Side-chain swaps in a nanobody against a bacterial cupin

The target is a bacterial cupin: MFTKSNFRSYKSLLPGVKMRPLAFEEQSIMCEFELQKGSELPPHSHPYEQTGYLLSGRLNFRIDNEWVIAEPGDSWCIPSTIEHQVEVLEDAKVLEVFTPIRPDYLPDEKER

The starting nanobody, numbered sequentially along its chain, is: EVQLVESGGGLVQPGGSLRLSCAASGFTSTTPNIIGWVRRAPGKGEELVARILQSTGKTYYADSVKGRFTISADISKNTAYLQMNSLRVEDTAVYYCARSVYDGSTGLFEYIWGQGTLVTVSS

In silico complex, binder last:
Amino acid sequence: MFTKSNFRSYKSLLPGVKMRPLAFEEQSIMCEFELQKGSELPPHSHPYEQTGYLLSGRLNFRIDNEWVIAEPGDSWCIPSTIEHQVEVLEDAKVLEVFTPIRPDYLPDEKER
Amino acid sequence: EVQLVESGGGLVQPGGSLRLSCAASGFTSTTPNIIGWVRRAPGKGEELVARILQSTGKTYYADSVKGRFTISADISKNTAYLQMNSLRVEDTAVYYCARSVYDGSTGLFEYIWGQGTLVTVSS
């Protein structure tokens, strides 16, 4: 599929964490995240491989047991089931792809 | 299932104080990971005001409220509080309480948002 910018609205996932689905078909979903400074994605794991790219802002990642600072242009791939955590250091925009597709991130049928 | 009920909003003069409460209703066996307050001012987007990470007690405050607002949680009462002191006209907004609950079996966050409580600061 092809999706124009701003076609879908953001939905709030956590305090200061917003997401909108961009593009998907059968195997993967691409999402855009807007993250406010001071928000946090607490320690969690899931059965989805997560590939990301930092468009703007600054993040402190913990992937497994290692902390790393992400800056614009940096990328990551978190294997499925690996625990990770994110602290948002500066207002950020992130592109992330999940494989296999996350059904909870799919838009409603009428927004497809 | 679990519902969040905010209370404590209202009309107050500049320099006044309000305490917002966010009570969870319904029974759940899950432990929330984050409790947060978000506000939406007229004609403005959503702003994270404050949050507390339950596992560590680590807090965050927006620069606009730092030193004036205090977030706390009473886990035994399933209630979170936002103490707002030295209120300003710019603090006028609908304030939403939010809690995240992590389900380790699915790997998903479940987000529970309150209906919002209006805070109006004017003379």

Every structure and outcome described here is a computed prediction, and none rests on a binding measurement.

The first candidate, L53I+L108P, ranks about level with its parent, the starting design. In CDR2, L53 only grazes the target's E40 and P42, while isoleucine rests against E40. In CDR3, L108 lies against target D104, and proline trades that for target H44 and R102. The swaps could each be neutral or could cancel out, and neither is kept.

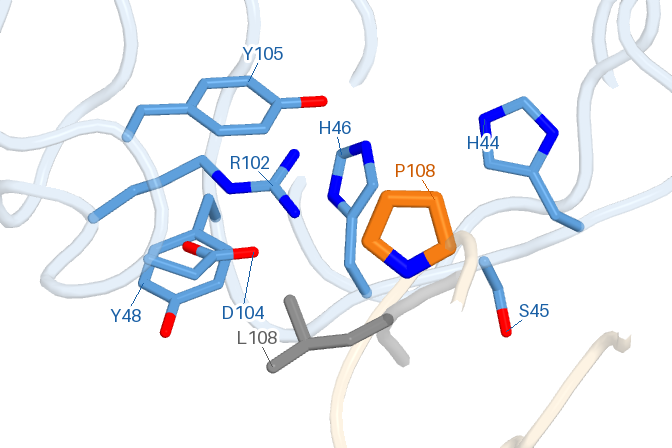
L108P, with the old side chain in gray, the new one in orange and target residues, including H44, R102 and D104, in blue. In every panel, a dashed line is a polar contact in that particular model; some don't hold up in repeat predictions, and the text doesn't count them.

G107Y leaves the ranking essentially where it is. This CDR3 glycine skims the target's S45, H46, P47 and R102, and the tyrosine only brushes S45. The added ring seems to find no surface to settle on in this model, and the parent stays.

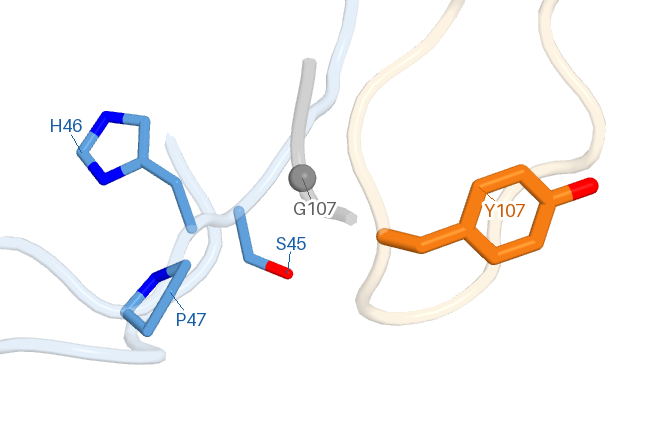
G107Y beside target S45, H46 and P47.

Y111W ranks lower than the parent. Y111, in CDR3, lies on L13 and L14 of a target strand, but with tryptophan there is no reliable placement from which to read contacts. Leucines usually welcome a nonpolar neighbor, so the trouble may be the size of the double ring.

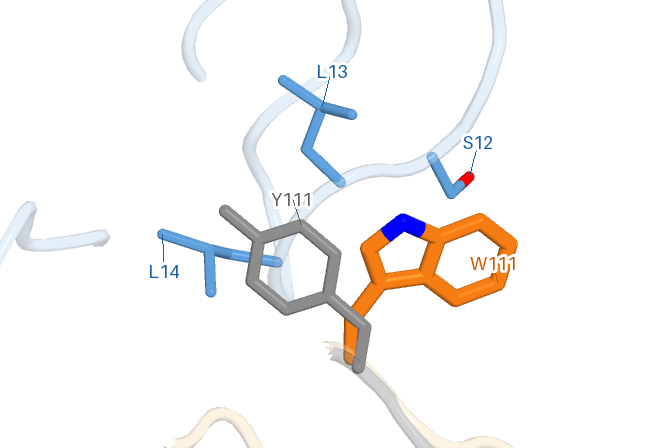
Y111W with the target strand residues S12, L13 and L14.

With G107Q, the candidate ranks much like the parent and is not taken up. Glycine's light contacts with target S45, H46, P47 and R102 give way to a model too uncertain to interpret, so the contacts cannot explain why a long polar side chain makes so little difference.

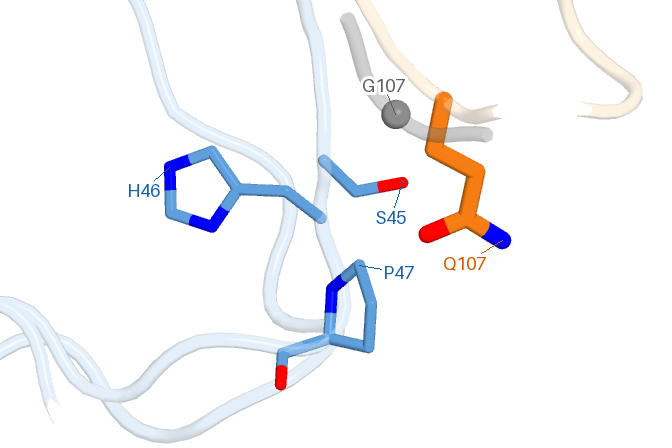
G107Q near the target loop of S45, H46 and P47.

Y111I ranks far higher and becomes the parent. Isoleucine keeps tyrosine's packing on target L13 and L14 and extends it to S12. A compact, branched hydrocarbon plausibly fits this strand better than either aromatic ring.

The change also reaches across the interface. Binder D63 gains a salt bridge to target K37, the backbone of binder G107 hydrogen-bonds to target R102, and binder F109 picks up target L14. In exchange, binder V38 and A98 leave target P15, and binder E46 loses its hydrogen bond to target S12. This suggests that the nanobody seats itself a little differently, so the benefit may not all be local.

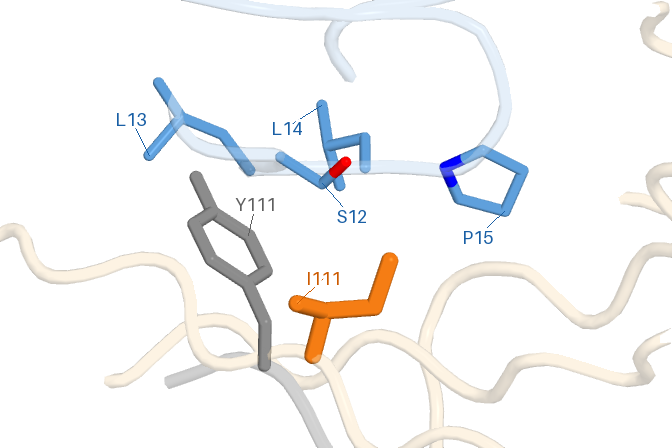
Y111I alongside target residues S12 through P15.

N33D makes no real difference to the ranking. N33, in CDR1, is only just in reach of target P42, and aspartate has no consistent contact with the target. The position appears peripheral enough to tolerate a negative charge without profiting from it, and asparagine stays.

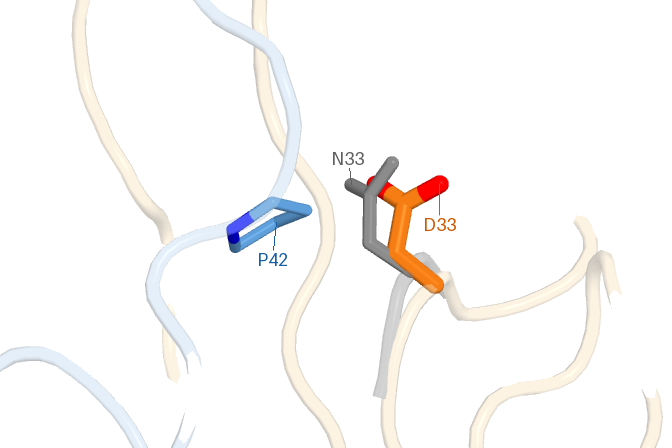
N33D and the target's P42.

Y102N also ranks about even with the parent. The CDR3 tyrosine leans on target H44 and hydrogen-bonds to the backbone of target S45, whereas asparagine bonds to the backbone of target P43. Meanwhile binder G107 gains a backbone-to-backbone hydrogen bond with target S45, and binder F109 reaches target L13. These additions may offset the loss of the ring, but the swap is not carried forward.

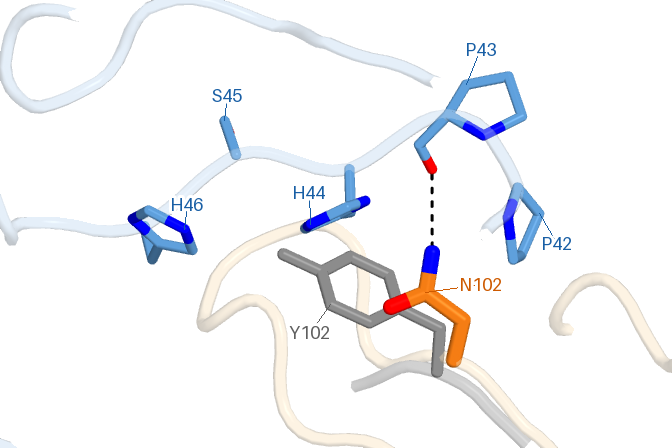
Y102N with the target stretch from P42 to H46.

F109M drops the candidate below the parent. Methionine touches the same target residues as this CDR3 phenylalanine, namely L14, P42 and H44, although binder S100 loses its packing on target L14. A flexible chain can reach the same neighbors as a flat, rigid ring, but it probably fills the space between them less well.

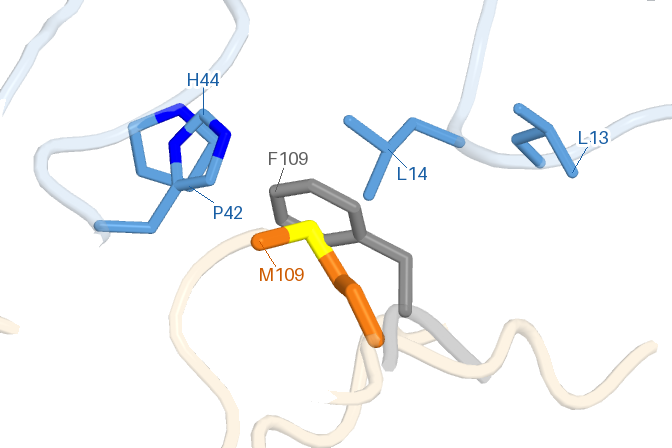
F109M among target L13, L14, P42 and H44.

L53K ranks far lower. In the current parent, L53 rests against target E40, so lysine might look like a natural salt-bridge partner, yet the variant has no dependable pose. One possibility is that, with binder R51 already paired to that glutamate and binder K58 also in CDR2, another positive charge is hard to accommodate.

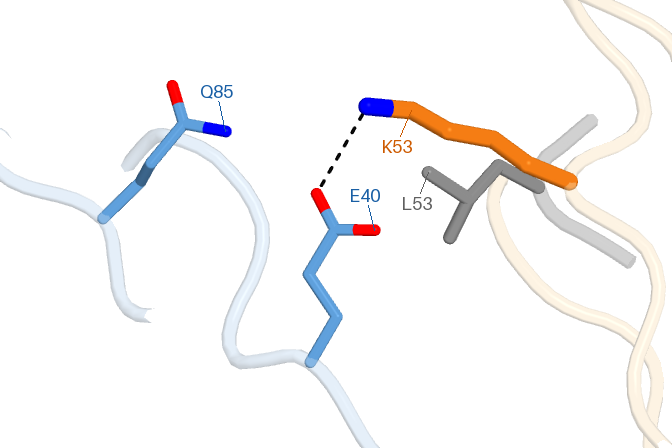
L53K next to target E40 and Q85.

S100F falls far below the parent too. The small CDR3 serine sits against target L14, and the phenylalanine variant cannot be placed with confidence. A ring would suit leucine chemically, so lack of room is the likelier explanation.

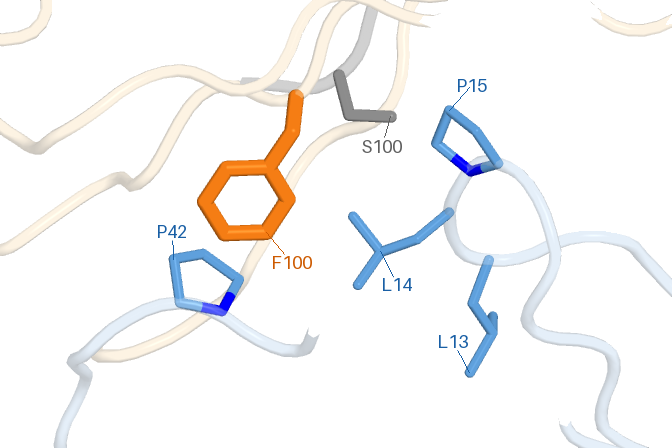
S100F with target L13, L14, P15 and P42.

The pair S100F+L108Y likewise ranks far lower. In the parent, S100 meets target L14 and L108 meets target D104, but neither replacement has a trustworthy position. Since S100F alone produces a large drop, this says little about tyrosine at 108, except that it does not rescue the candidate.

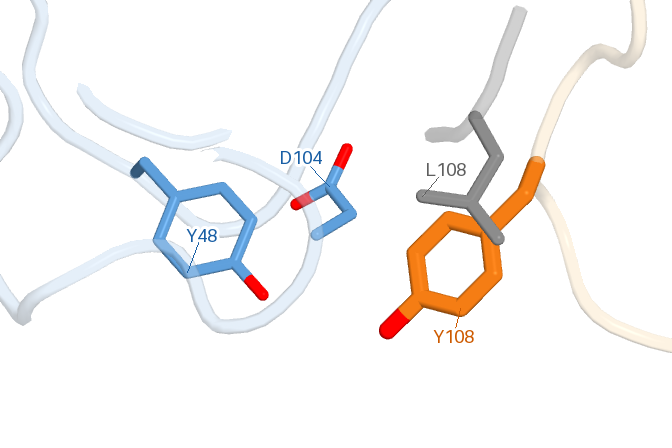
L108Y, laid onto the parent's pose, near target Y48 and D104.

R51N ranks lower than the parent. This CDR2 arginine forms a salt bridge with target E40 and a hydrogen bond to the backbone of target G38. Asparagine, shorter and uncharged, makes only glancing contact with target G38, S39 and E40, and the bond from binder G107 to target R102 disappears as well. Arginine's combination of reach and charge appears to be what suits this strand.

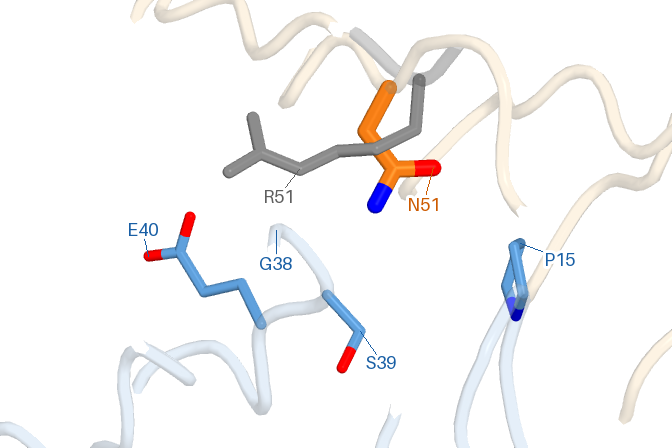
R51N facing target P15, G38, S39 and E40.

Y102K+G107N also comes out lower. Lysine gives up tyrosine's packing on target H44 and its bond to the backbone of target S45, and merely skirts P43 and H44. Asparagine at 107 settles against target S45, but the backbone hydrogen bond to target R102 is gone. Either loss could matter, and the paired swaps do not tell us which.

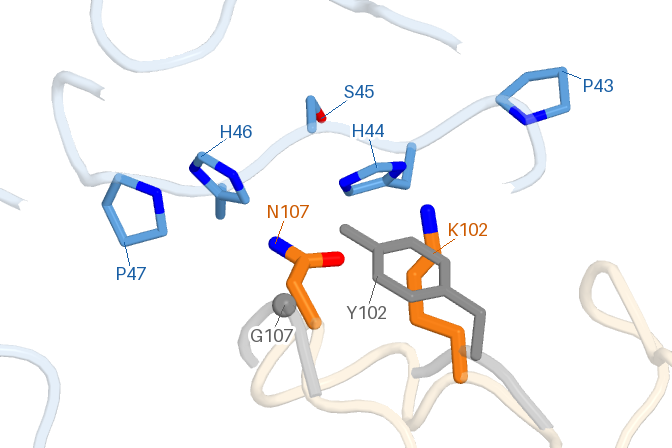
Y102K+G107N along the target segment from P43 to P47.

For L108P+I111E, the ranking is far lower. The parent has L108 on target D104 and I111 on target S12, L13 and L14, while the candidate's arrangement is uncertain at both sites. Burying a carboxylate against leucines should be costly, which makes glutamate the natural suspect. Still, neither swap is tested alone, and proline could also be distorting CDR3.

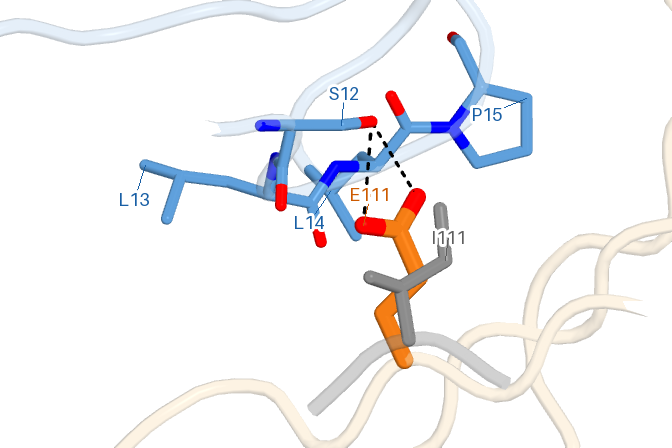
I111E beside target S12, L13, L14 and P15.

S100L ranks far below the parent. Serine's contact with target L14 is again replaced by a model with no well-defined placement. An aliphatic side chain now fares as poorly as an aromatic one, which strengthens the inference that this position needs to stay small, and perhaps polar.

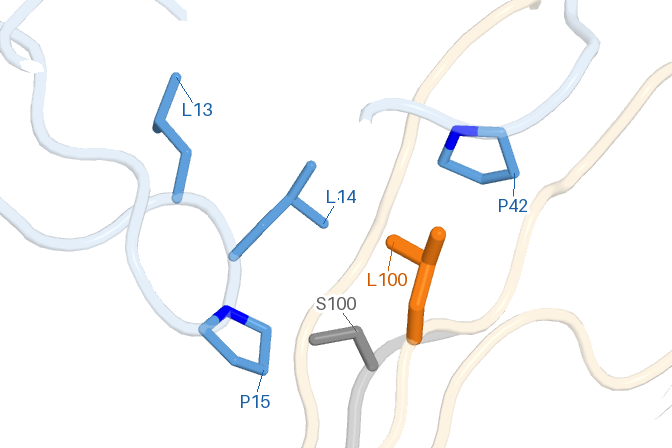
S100L amid target L13, L14, P15 and P42.

G107Y, now made on the parent carrying I111, ranks higher and is kept. The backbone hydrogen bond from 107 to target R102 survives, the ring lies against target H46 and P47, and binder F109 gains target L13. Histidine and proline both offer good surfaces for an aromatic face. The same swap is neutral in the starting design, so the rearrangement that comes with Y111I probably puts the loop where the ring can be of use.

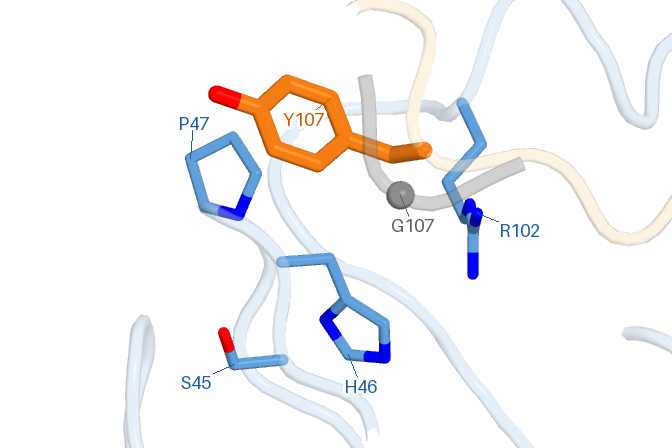
G107Y with target S45, H46, P47 and R102.

Against this new parent, F109L ranks far lower. Phenylalanine spans target L13, L14, P42 and H44, whereas leucine hardly reaches even L14. Binder S100 also loses its hydrogen bond to the backbone of target L13, binder Y107 its backbone bond to target R102, and binder I111 its packing on target S12. Binder V38 regains target P15, evidently without making up the difference. The ring at 109 seems to help hold much of CDR3 in place.

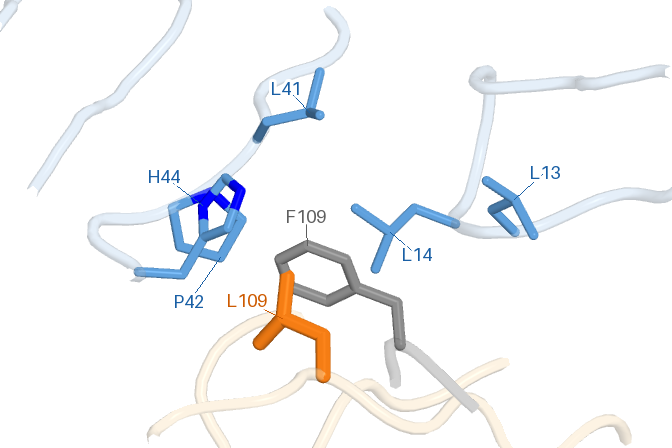
F109L surrounded by target L13, L14, L41, P42 and H44.

I34V+F109W ranks higher, and both swaps are carried forward. In CDR1, valine retains isoleucine's contacts with target L14 and P15 and adds P42. Tryptophan meets the same target residues as phenylalanine, L13, L14, P42 and H44, while binder I111 loses touch with target P15. The broader ring may cover this surface more fully, with the smaller valine making room, but neither swap can be credited separately.

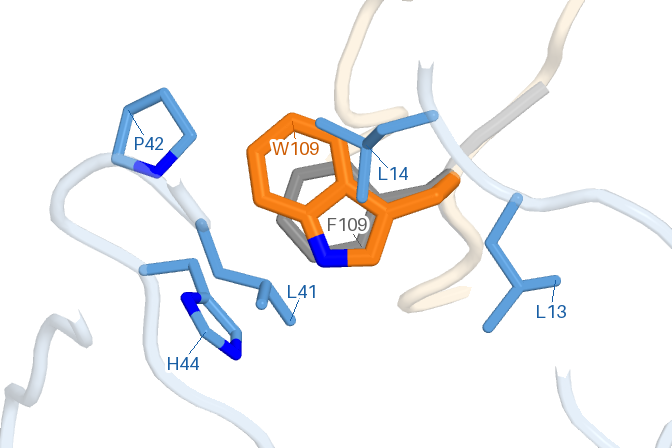
F109W and the target's L13, L14, L41, P42 and H44.

The best design overall is therefore I34V+G107Y+F109W+Y111I, which ranks far higher than the start and has a confidently predicted interface. Its sequence is: EVQLVESGGGLVQPGGSLRLSCAASGFTSTTPNVIGWVRRAPGKGEELVARILQSTGKTYYADSVKGRFTISADISKNTAYLQMNSLRVEDTAVYYCARSVYDGSTYLWEIIWGQGTLVTVSS

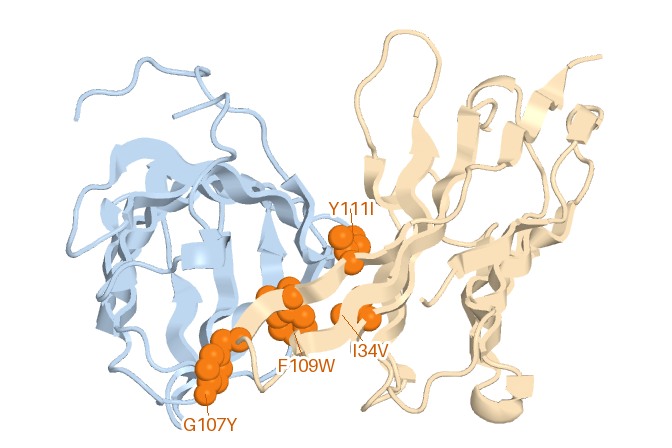
The whole final complex, with the target in pale blue, the binder in pale orange and the side chains of I34V+G107Y+F109W+Y111I as orange spheres.

What the predictions favor against this cupin is, above all, a CDR3 shaped to the target's S12 to L14 strand and its P42 to P47 loop. Binder position 109 bridges the two and does best with an aromatic ring, either phenylalanine or, together with valine at 34, tryptophan. Position 111 prefers compact, nonpolar isoleucine, and position 100 a small serine that can bond to the target's backbone. With I111 in place, tyrosine at 107 adds packing on target H46 and P47.

Beside this patch, the models favor keeping a polar network. Binder R51 pairs with target E40 and bonds to the backbone of target G38. The final model also has salt bridges from binder K58 to target E40 and E87, binder D63 to target K37, and binder E46 to target K18, with binder L48 and Y60 lying along target Q36 to S39, although no swap tests these supporting positions.

The predictions argue against bulky nonpolar residues at binder position 100, methionine or leucine at 109, tryptophan and probably a negative charge at 111, lysine at 53, and a short neutral replacement for R51. Aspartate at 33 and asparagine at 102 are tolerated but bring no predicted gain.